The target is an acyl carrier protein from Streptosporangiaceae: MDDLLPQIKSMLAEALGDGRAAEELGDDADIIRELGMDSIQLINFLFMVEDRFDVELDFDRLDIEGLYSIRAFCGFVLSHVNALA

The starting design is a minibinder of 84 residues: SPPRPGETGAEHRRRERAERLVQIMGSLIRLLAPASQRPRVRRMLQEFVRQVRATRVEVAGYGYTRLVRQADELLRILEAALAS

Predicted structure:
């Protein structure tokens, strides 16, 4: 459960493809405004998350703050993984 | 959506992927459009115009008319946000 954040960072680093390590991404880093991600990279990241955790993310439940913080986005993903219980 | 009569498994998976792509783009566009005055958000919305247009061409080529209509709706939202 608590290891979800490193996995999200790893997928973000892969989607960015600019040589930054996952560990360089701050927990509160802004996915949209600080990481330099373009629209294609963002879409690919979201598909990677859905494939990795075998979930279909319900974006009606996402507010913009979930894209302004990796931690907030991780909480959004976690709610989908835990829904099986 | 469920398989259609005569649709192969590969064609069904292709259509479902296209459906999900359009759904994700739509959700992101609607989420970002209110912040269109912020420069980084505005640039991303401009990138979405190009992506939605490319997706529209692809889904039109497969005859996925519902997805074409959805793509056209997203283009109208994007145009309104970028005009403001």

The site centres on a hydrophobic patch formed by the target's L42, I43, L46, F47 and F59, and continues across L62, I64 and L67. Polar target residues border it, with R33, D38 and S39 on one side and the acidic E50, E56 and D60 on another.

The binder's first helix lays L21, I24, M25, S27, L28 and L31 along this patch, while its R20 forms a salt bridge with target E50. The second helix brings R40, M44, E47 and F48 against the stretch from target I32 to I43. All the structures described here are computed, and each effect on binding comes from a calculation rather than a laboratory measurement.

The first candidate carries R40→A, in the binder's second helix, and predicted binding is stronger than for the starting design. The arginine lies against target R33, bringing two positive charges together. Alanine still touches R33 but has no charge, so relief of repulsion is a likely explanation. Elsewhere, binder S27 gains a hydrogen bond to target D60, and binder I24 takes over from L21 in touching target I43. This becomes the best design so far, and A40 is carried forward.

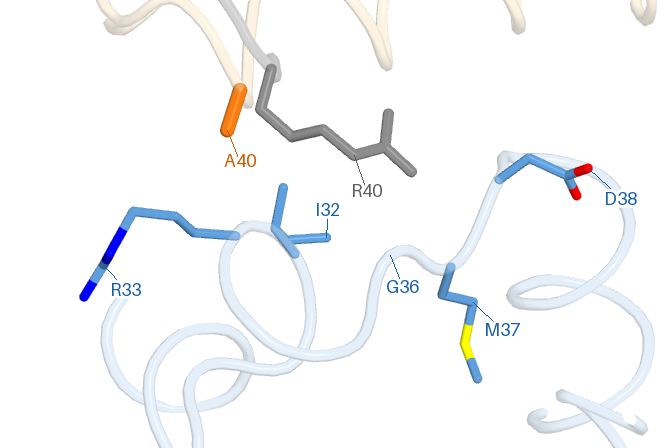
R40→A beside target I32, R33 and D38, with the old side chain in gray, the new one in orange and the target's residues in blue. Here and below, any dashes link polar atoms that lie close in one sampled model; the text follows the consensus of the predictions, so the two can differ.

Further along that helix, F48→Y makes predicted binding much weaker. Both rings rest on target S39 and I43, and tyrosine adds a hydrogen bond to the S39 backbone. However, the hydrogen bonds from binder Q51 to target S39 and from binder S27 to target D60 disappear. Accommodating the hydroxyl seems to cost more than its new bond returns, so F48 stays.

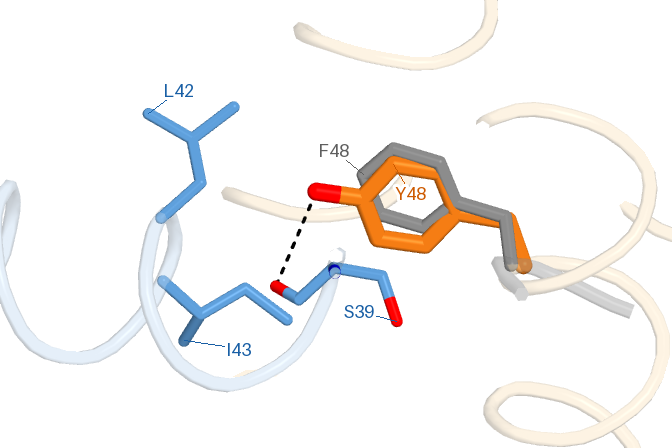
F48→Y with target S39, L42 and I43.

The next candidate combines I24→Y, R38→Y and E47→H, and its predicted binding is weaker. Binder Y24 reaches target L46 and hydrogen-bonds to E50, while binder R20 loses its bond to the backbone of target L57. In the binder's loop, Y38 gives up the arginine's hydrogen bond to target Y68, and in the second helix H47 adds contact with target S39. This candidate alone cannot show which change is responsible, and none is kept.

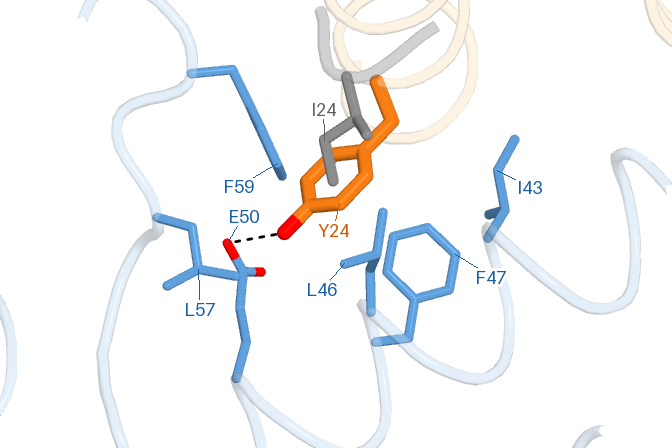
I24→Y among target L46, F47, E50 and F59.

Predicted binding is also weaker with L21→Y, in the first helix. Leucine touches target F47, whereas tyrosine spans both F47 and I43. In exchange, binder M44 leaves target L42 and binder Q51 loses its hydrogen bond to target S39. A larger side chain can add local contact while apparently unsettling the neighbouring helix. L21 is retained.

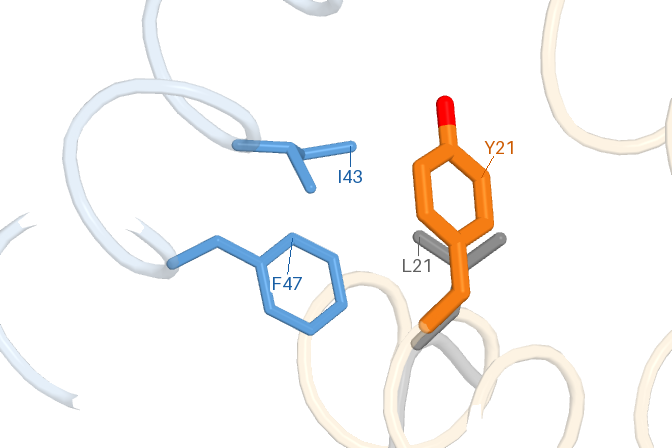
L21→Y next to target I43 and F47.

Making M25→L, A40→Y and F48→R together leaves predicted binding far weaker. In the best design so far, binder M25 and F48 both cover target I43, and binder A40 sits by target R33. The candidate cannot be placed reliably on the target, so its new contacts are unknown. A charge at position 48, beside a hydrophobic surface, is one plausible cause, but the changes cannot be judged separately. All are dropped.

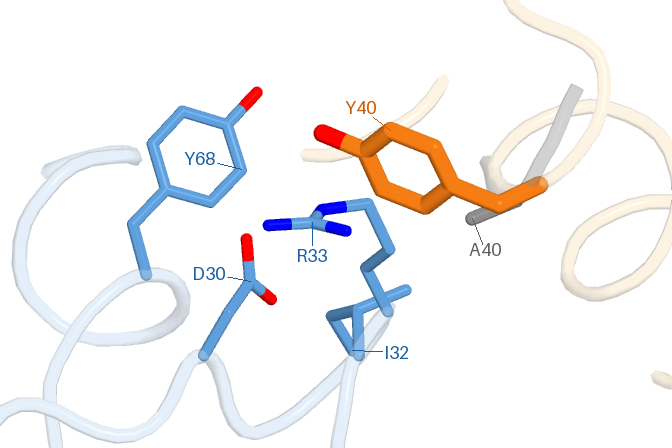
A40→Y near target I32, R33 and Y68, with the candidate laid onto the earlier design's pose.

With L31→H, late in the first helix, predicted binding is much weaker. Leucine fits against target L62, D63, I64 and L67. Histidine keeps most of these neighbours and hydrogen-bonds to the L62 backbone, but contact with D63 goes, as does the bond from binder S27 to target D60. A polar ring is probably a poor substitute for leucine among such greasy side chains, and L31 remains.

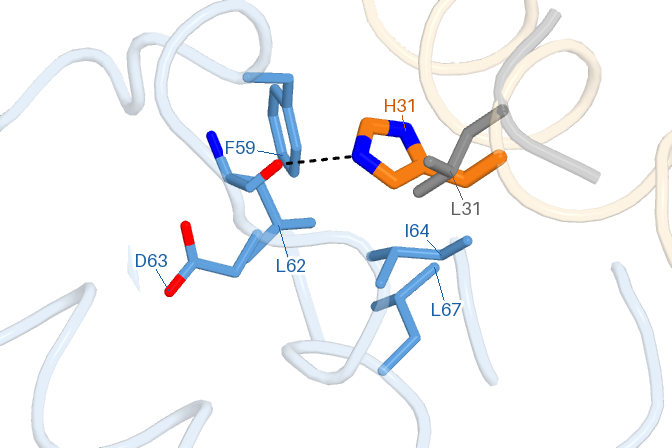
L31→H among target L62, D63, I64 and L67.

R20→H, at the other end of that helix's binding face, weakens predicted binding. The long arginine lies along target F47, E56 and F59, pairs with E50 and donates a hydrogen bond to the L57 backbone. Histidine still touches F47 and E56 and hydrogen-bonds to E50, but the salt bridge and backbone bond are gone. It likely lacks both the reach and the charge that suit this acidic edge, so R20 is kept.

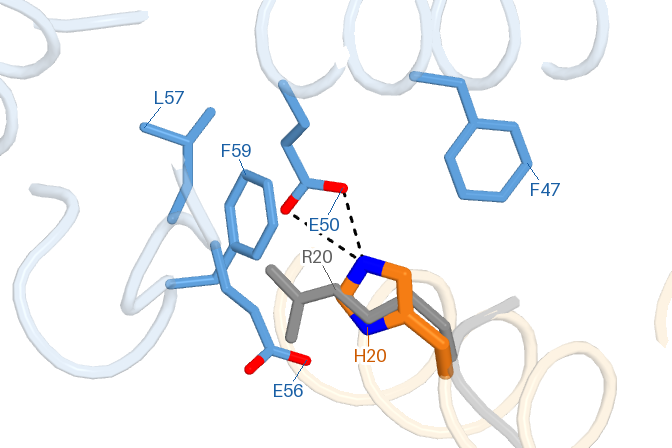
R20→H with target F47, E50, E56 and L57.

A candidate bearing R20→N, I24→Y and F48→M has much weaker predicted binding. Binder N20 makes no lasting contact with the target, leaving Y24 to hydrogen-bond to target E50. That tyrosine loses the isoleucine's contact with target F59, and binder M48 touches target S39 without reaching I43. Both helices thus give up contacts, though each change's share of the loss is unclear. The set is discarded.

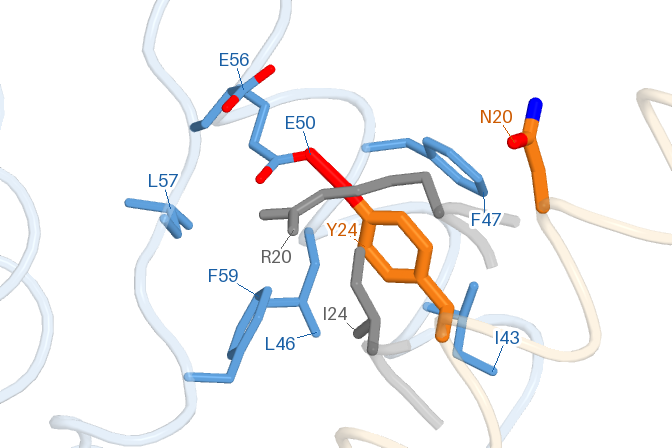
I24→Y and R20→N facing target F47, E50, E56, L57 and F59.

When I24→Y is made alone, predicted binding is much weaker. Isoleucine nestles among target I43, F47 and F59. Tyrosine leaves I43 and extends to L46 and E50, hydrogen-bonding to the latter, while binder R20 loses its hold on target F59 and the L57 backbone. The ring appears too bulky to fit without disturbing that arginine, and I24 stays. The earlier combination with R38→Y and E47→H does less harm, suggesting that one or both of those changes partly compensate.

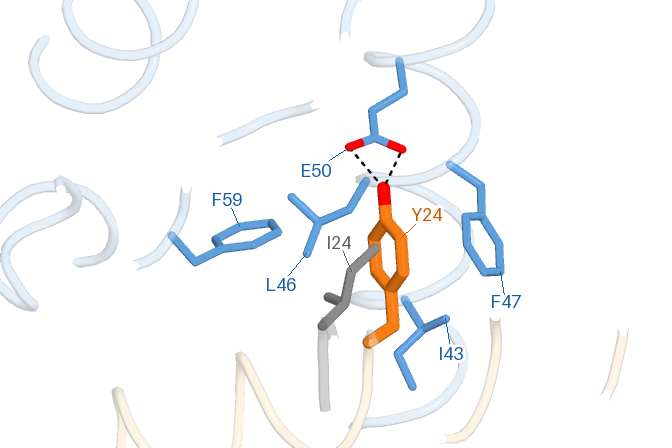
I24→Y with target I43, L46, F47, E50 and F59.

One position along, M25→Y gives weaker predicted binding. Either side chain touches only target I43, so the ring finds no new partner. Meanwhile binder I24 loses target I43, and binder Q51 comes away from target S39. Flexible methionine may fit this spot more easily than a rigid ring does, and it is retained.

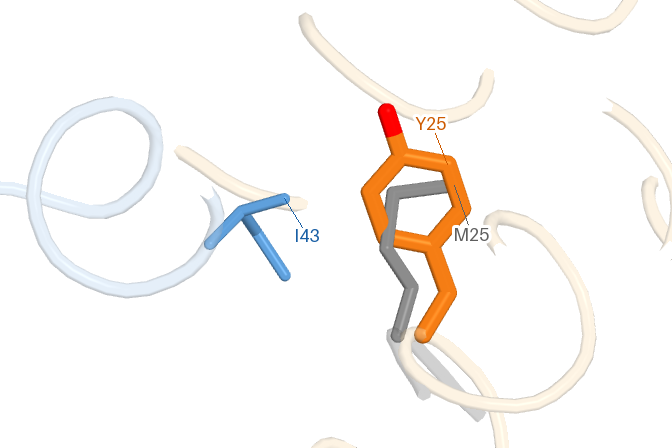
M25→Y against target I43.

For F48→H, predicted binding comes out much weaker. Histidine stays on target S39 but loses the phenylalanine's contact with I43, and binder I24 also parts from I43. Taken with the tyrosine result, this suggests that position 48 prefers a wholly nonpolar ring, since both a smaller and a larger polar ring fare poorly. F48 stays in place.

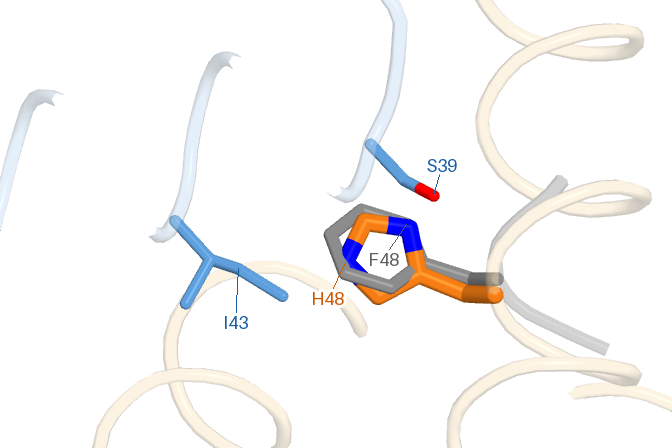
F48→H beside target S39 and I43.

Next to it in the second helix, E47→S makes predicted binding stronger. The glutamate rests against target D38, an acid beside an acid. Serine keeps that contact without the charge and forms hydrogen bonds with target S39, involving both side-chain and backbone atoms. Binder M44 also gains target M37, and binder Q51 bonds to the backbone of target I40. A short, neutral side chain probably lets the helix settle more snugly. The best design so far now carries A40 and S47.

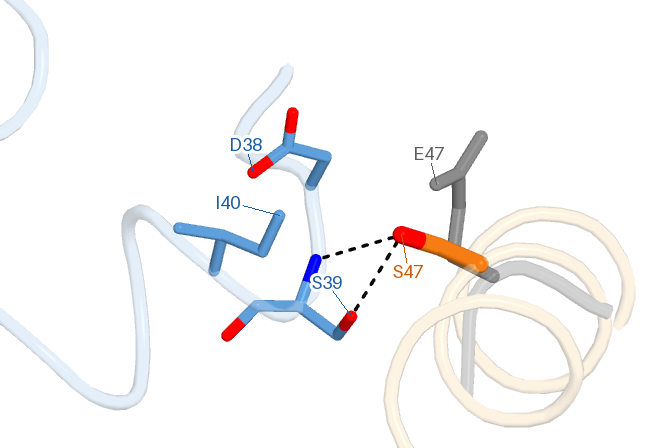
E47→S with target D38, S39 and I40.

On that background, R38→D, A71→L and R76→A together yield stronger predicted binding. In the binder's loop, the aspartate trades the arginine's hydrogen bond to target Y68 for a salt bridge with target R33. Binder L32 also picks up target I64. Positions 71 and 76, in the third helix, have no consistent contact with the target before or after. The new charge pair is the most direct explanation, but no candidate isolates it. All three changes are carried forward.

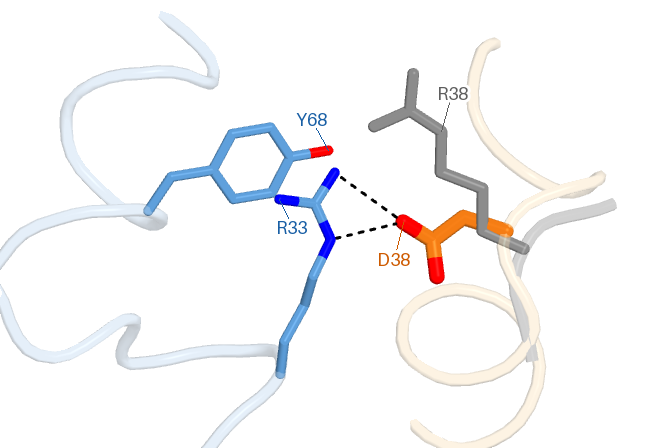
R38→D near target R33 and Y68.

Predicted binding is far weaker when I24→Y, L28→A and L32→K are combined in the first helix. The original residues cover much of the hydrophobic patch: binder I24 meets target I43, F47 and F59, binder L28 meets target L42 and L46, and binder L32 meets target I64. No trustworthy arrangement of the new complex emerges. Tyrosine at 24 is already unfavorable alone, and a cavity at 28 or a charge at 32 could add to the damage. None is adopted.

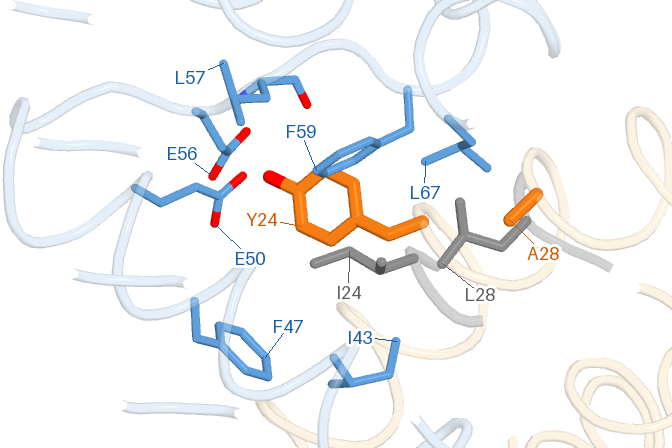
I24→Y and L28→A near target I43, F47, F59 and L67, with the candidate laid onto the earlier design's pose.

I24→T leaves predicted binding about the same. Threonine touches target I43, F47 and F59 just as isoleucine does. Elsewhere, binder R20 gains a salt bridge with target E56, while binder M25 loses target I43. Both isoleucine and threonine branch close to the backbone, so compact shape may matter more here than strict hydrophobicity. With no clear gain, I24 is kept.

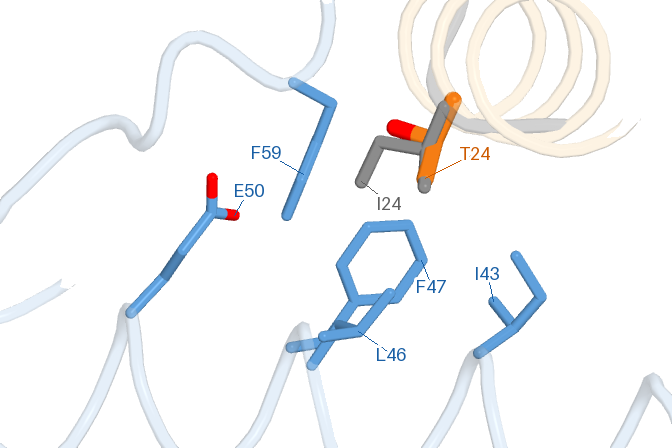
I24→T among target I43, F47 and F59.

With I24→V, predicted binding is again essentially unchanged. Valine is one carbon smaller and preserves the contacts with target I43, F47 and F59, although binder M25 slips off target I43 and binder L28 off target L42. This supports the idea that the position accepts small branched side chains. The best design so far stays as it is.

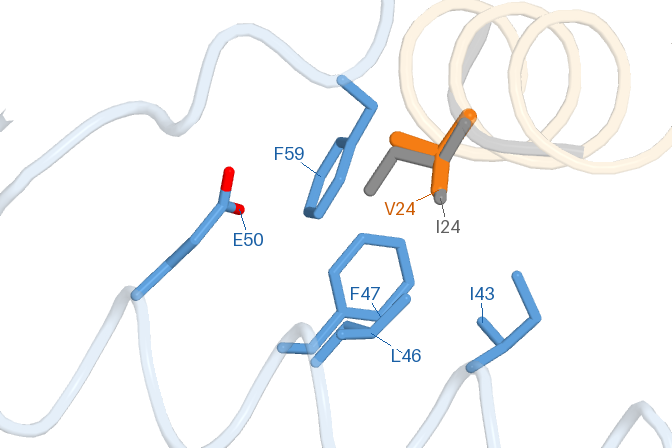
I24→V with target I43, F47 and F59.

Earlier in the first helix, R17→K makes no appreciable difference to predicted binding. Neither side chain engages the target in a sustained way, the positive charge is preserved, and the other contacts hold. A conservative change outside the interface has little to act on, and R17 remains.

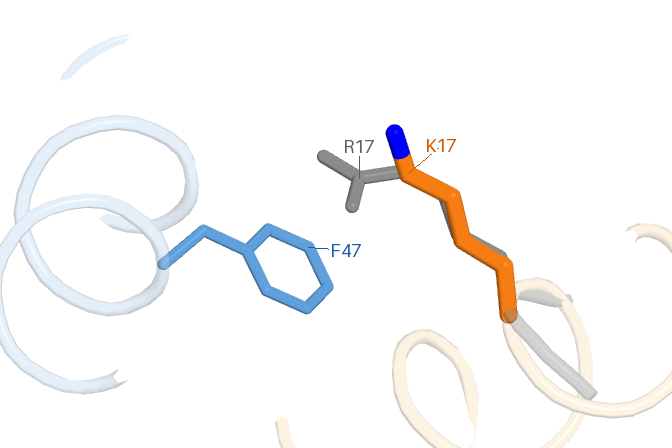
R17→K shown with target F47.

Combining L31→K, A35→L and M44→H results in weaker predicted binding. Binder K31 hydrogen-bonds to the backbone of target F59 and L62 but gives up the leucine's contacts with D63 and I64, while L35 in the binder's loop now rests on target I64. In the second helix, H44 bonds to the backbone of target I32 and abandons the methionine's contacts with target M37, D38, S39 and L42. The new polar bonds apparently do not repay the lost packing, though no single change can be blamed. None is kept.

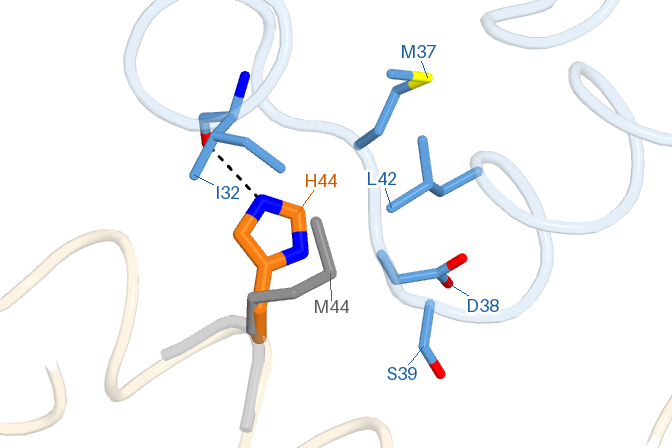
M44→H among target I32, M37, D38, S39 and L42.

The best design overall carries R38→D, R40→A, E47→S, A71→L and R76→A. Its predicted binding is much stronger than that of the starting design, and its interface is modelled with confidence. Its sequence is: SPPRPGETGAEHRRRERAERLVQIMGSLIRLLAPASQDPAVRRMLQSFVRQVRATRVEVAGYGYTRLVRQLDELLAILEAALAS

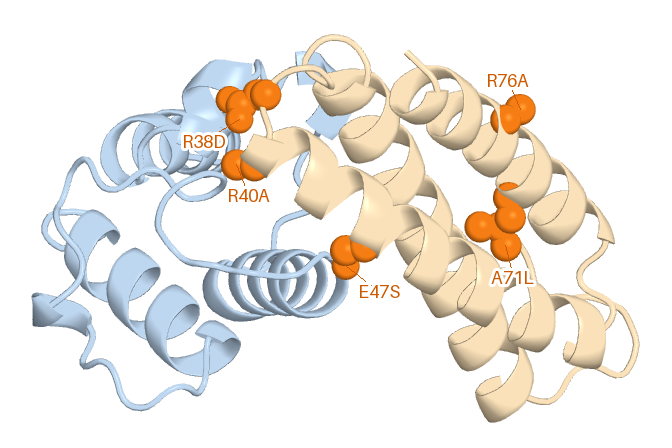
The whole final complex, with the target in pale blue, the binder in pale orange and the side chains that differ from the start as orange spheres.

Against this target, the predictions favor a hydrophobic centre with closely fitted side chains. On the binder's first helix, that means a compact branched residue at 24, where isoleucine, valine and threonine perform alike, flanked by L21 on target F47 and M25 on target I43. Binder L28, L31 and L32 extend the cover across target L42, L46, L62 and I64. On the second helix, phenylalanine is favored at 48, against target S39 and I43, with binder M44 reaching target M37 and L42. The evidence for positions 28, 32 and 44 is less direct, because they are changed only in combinations.

Around that centre, the predictions favor matching the local charge and polarity. Binder position 20 suits an arginine long enough to reach target E50 and the L57 backbone. Position 47 suits a small, neutral hydrogen-bonding residue beside target D38 and S39, with binder Q51 bonding nearby. Near target R33, alanine is preferred to arginine at binder position 40, and an acid at binder position 38 probably helps.

The predictions disfavor like charges facing target R33 or D38, tyrosine at binder positions 21, 24 and 25, and polar replacements at 31 and 48. Several candidates gain a hydrogen bond and still have weaker predicted binding, so a new bond is best judged together with the packing and neighbouring bonds that are lost in making it.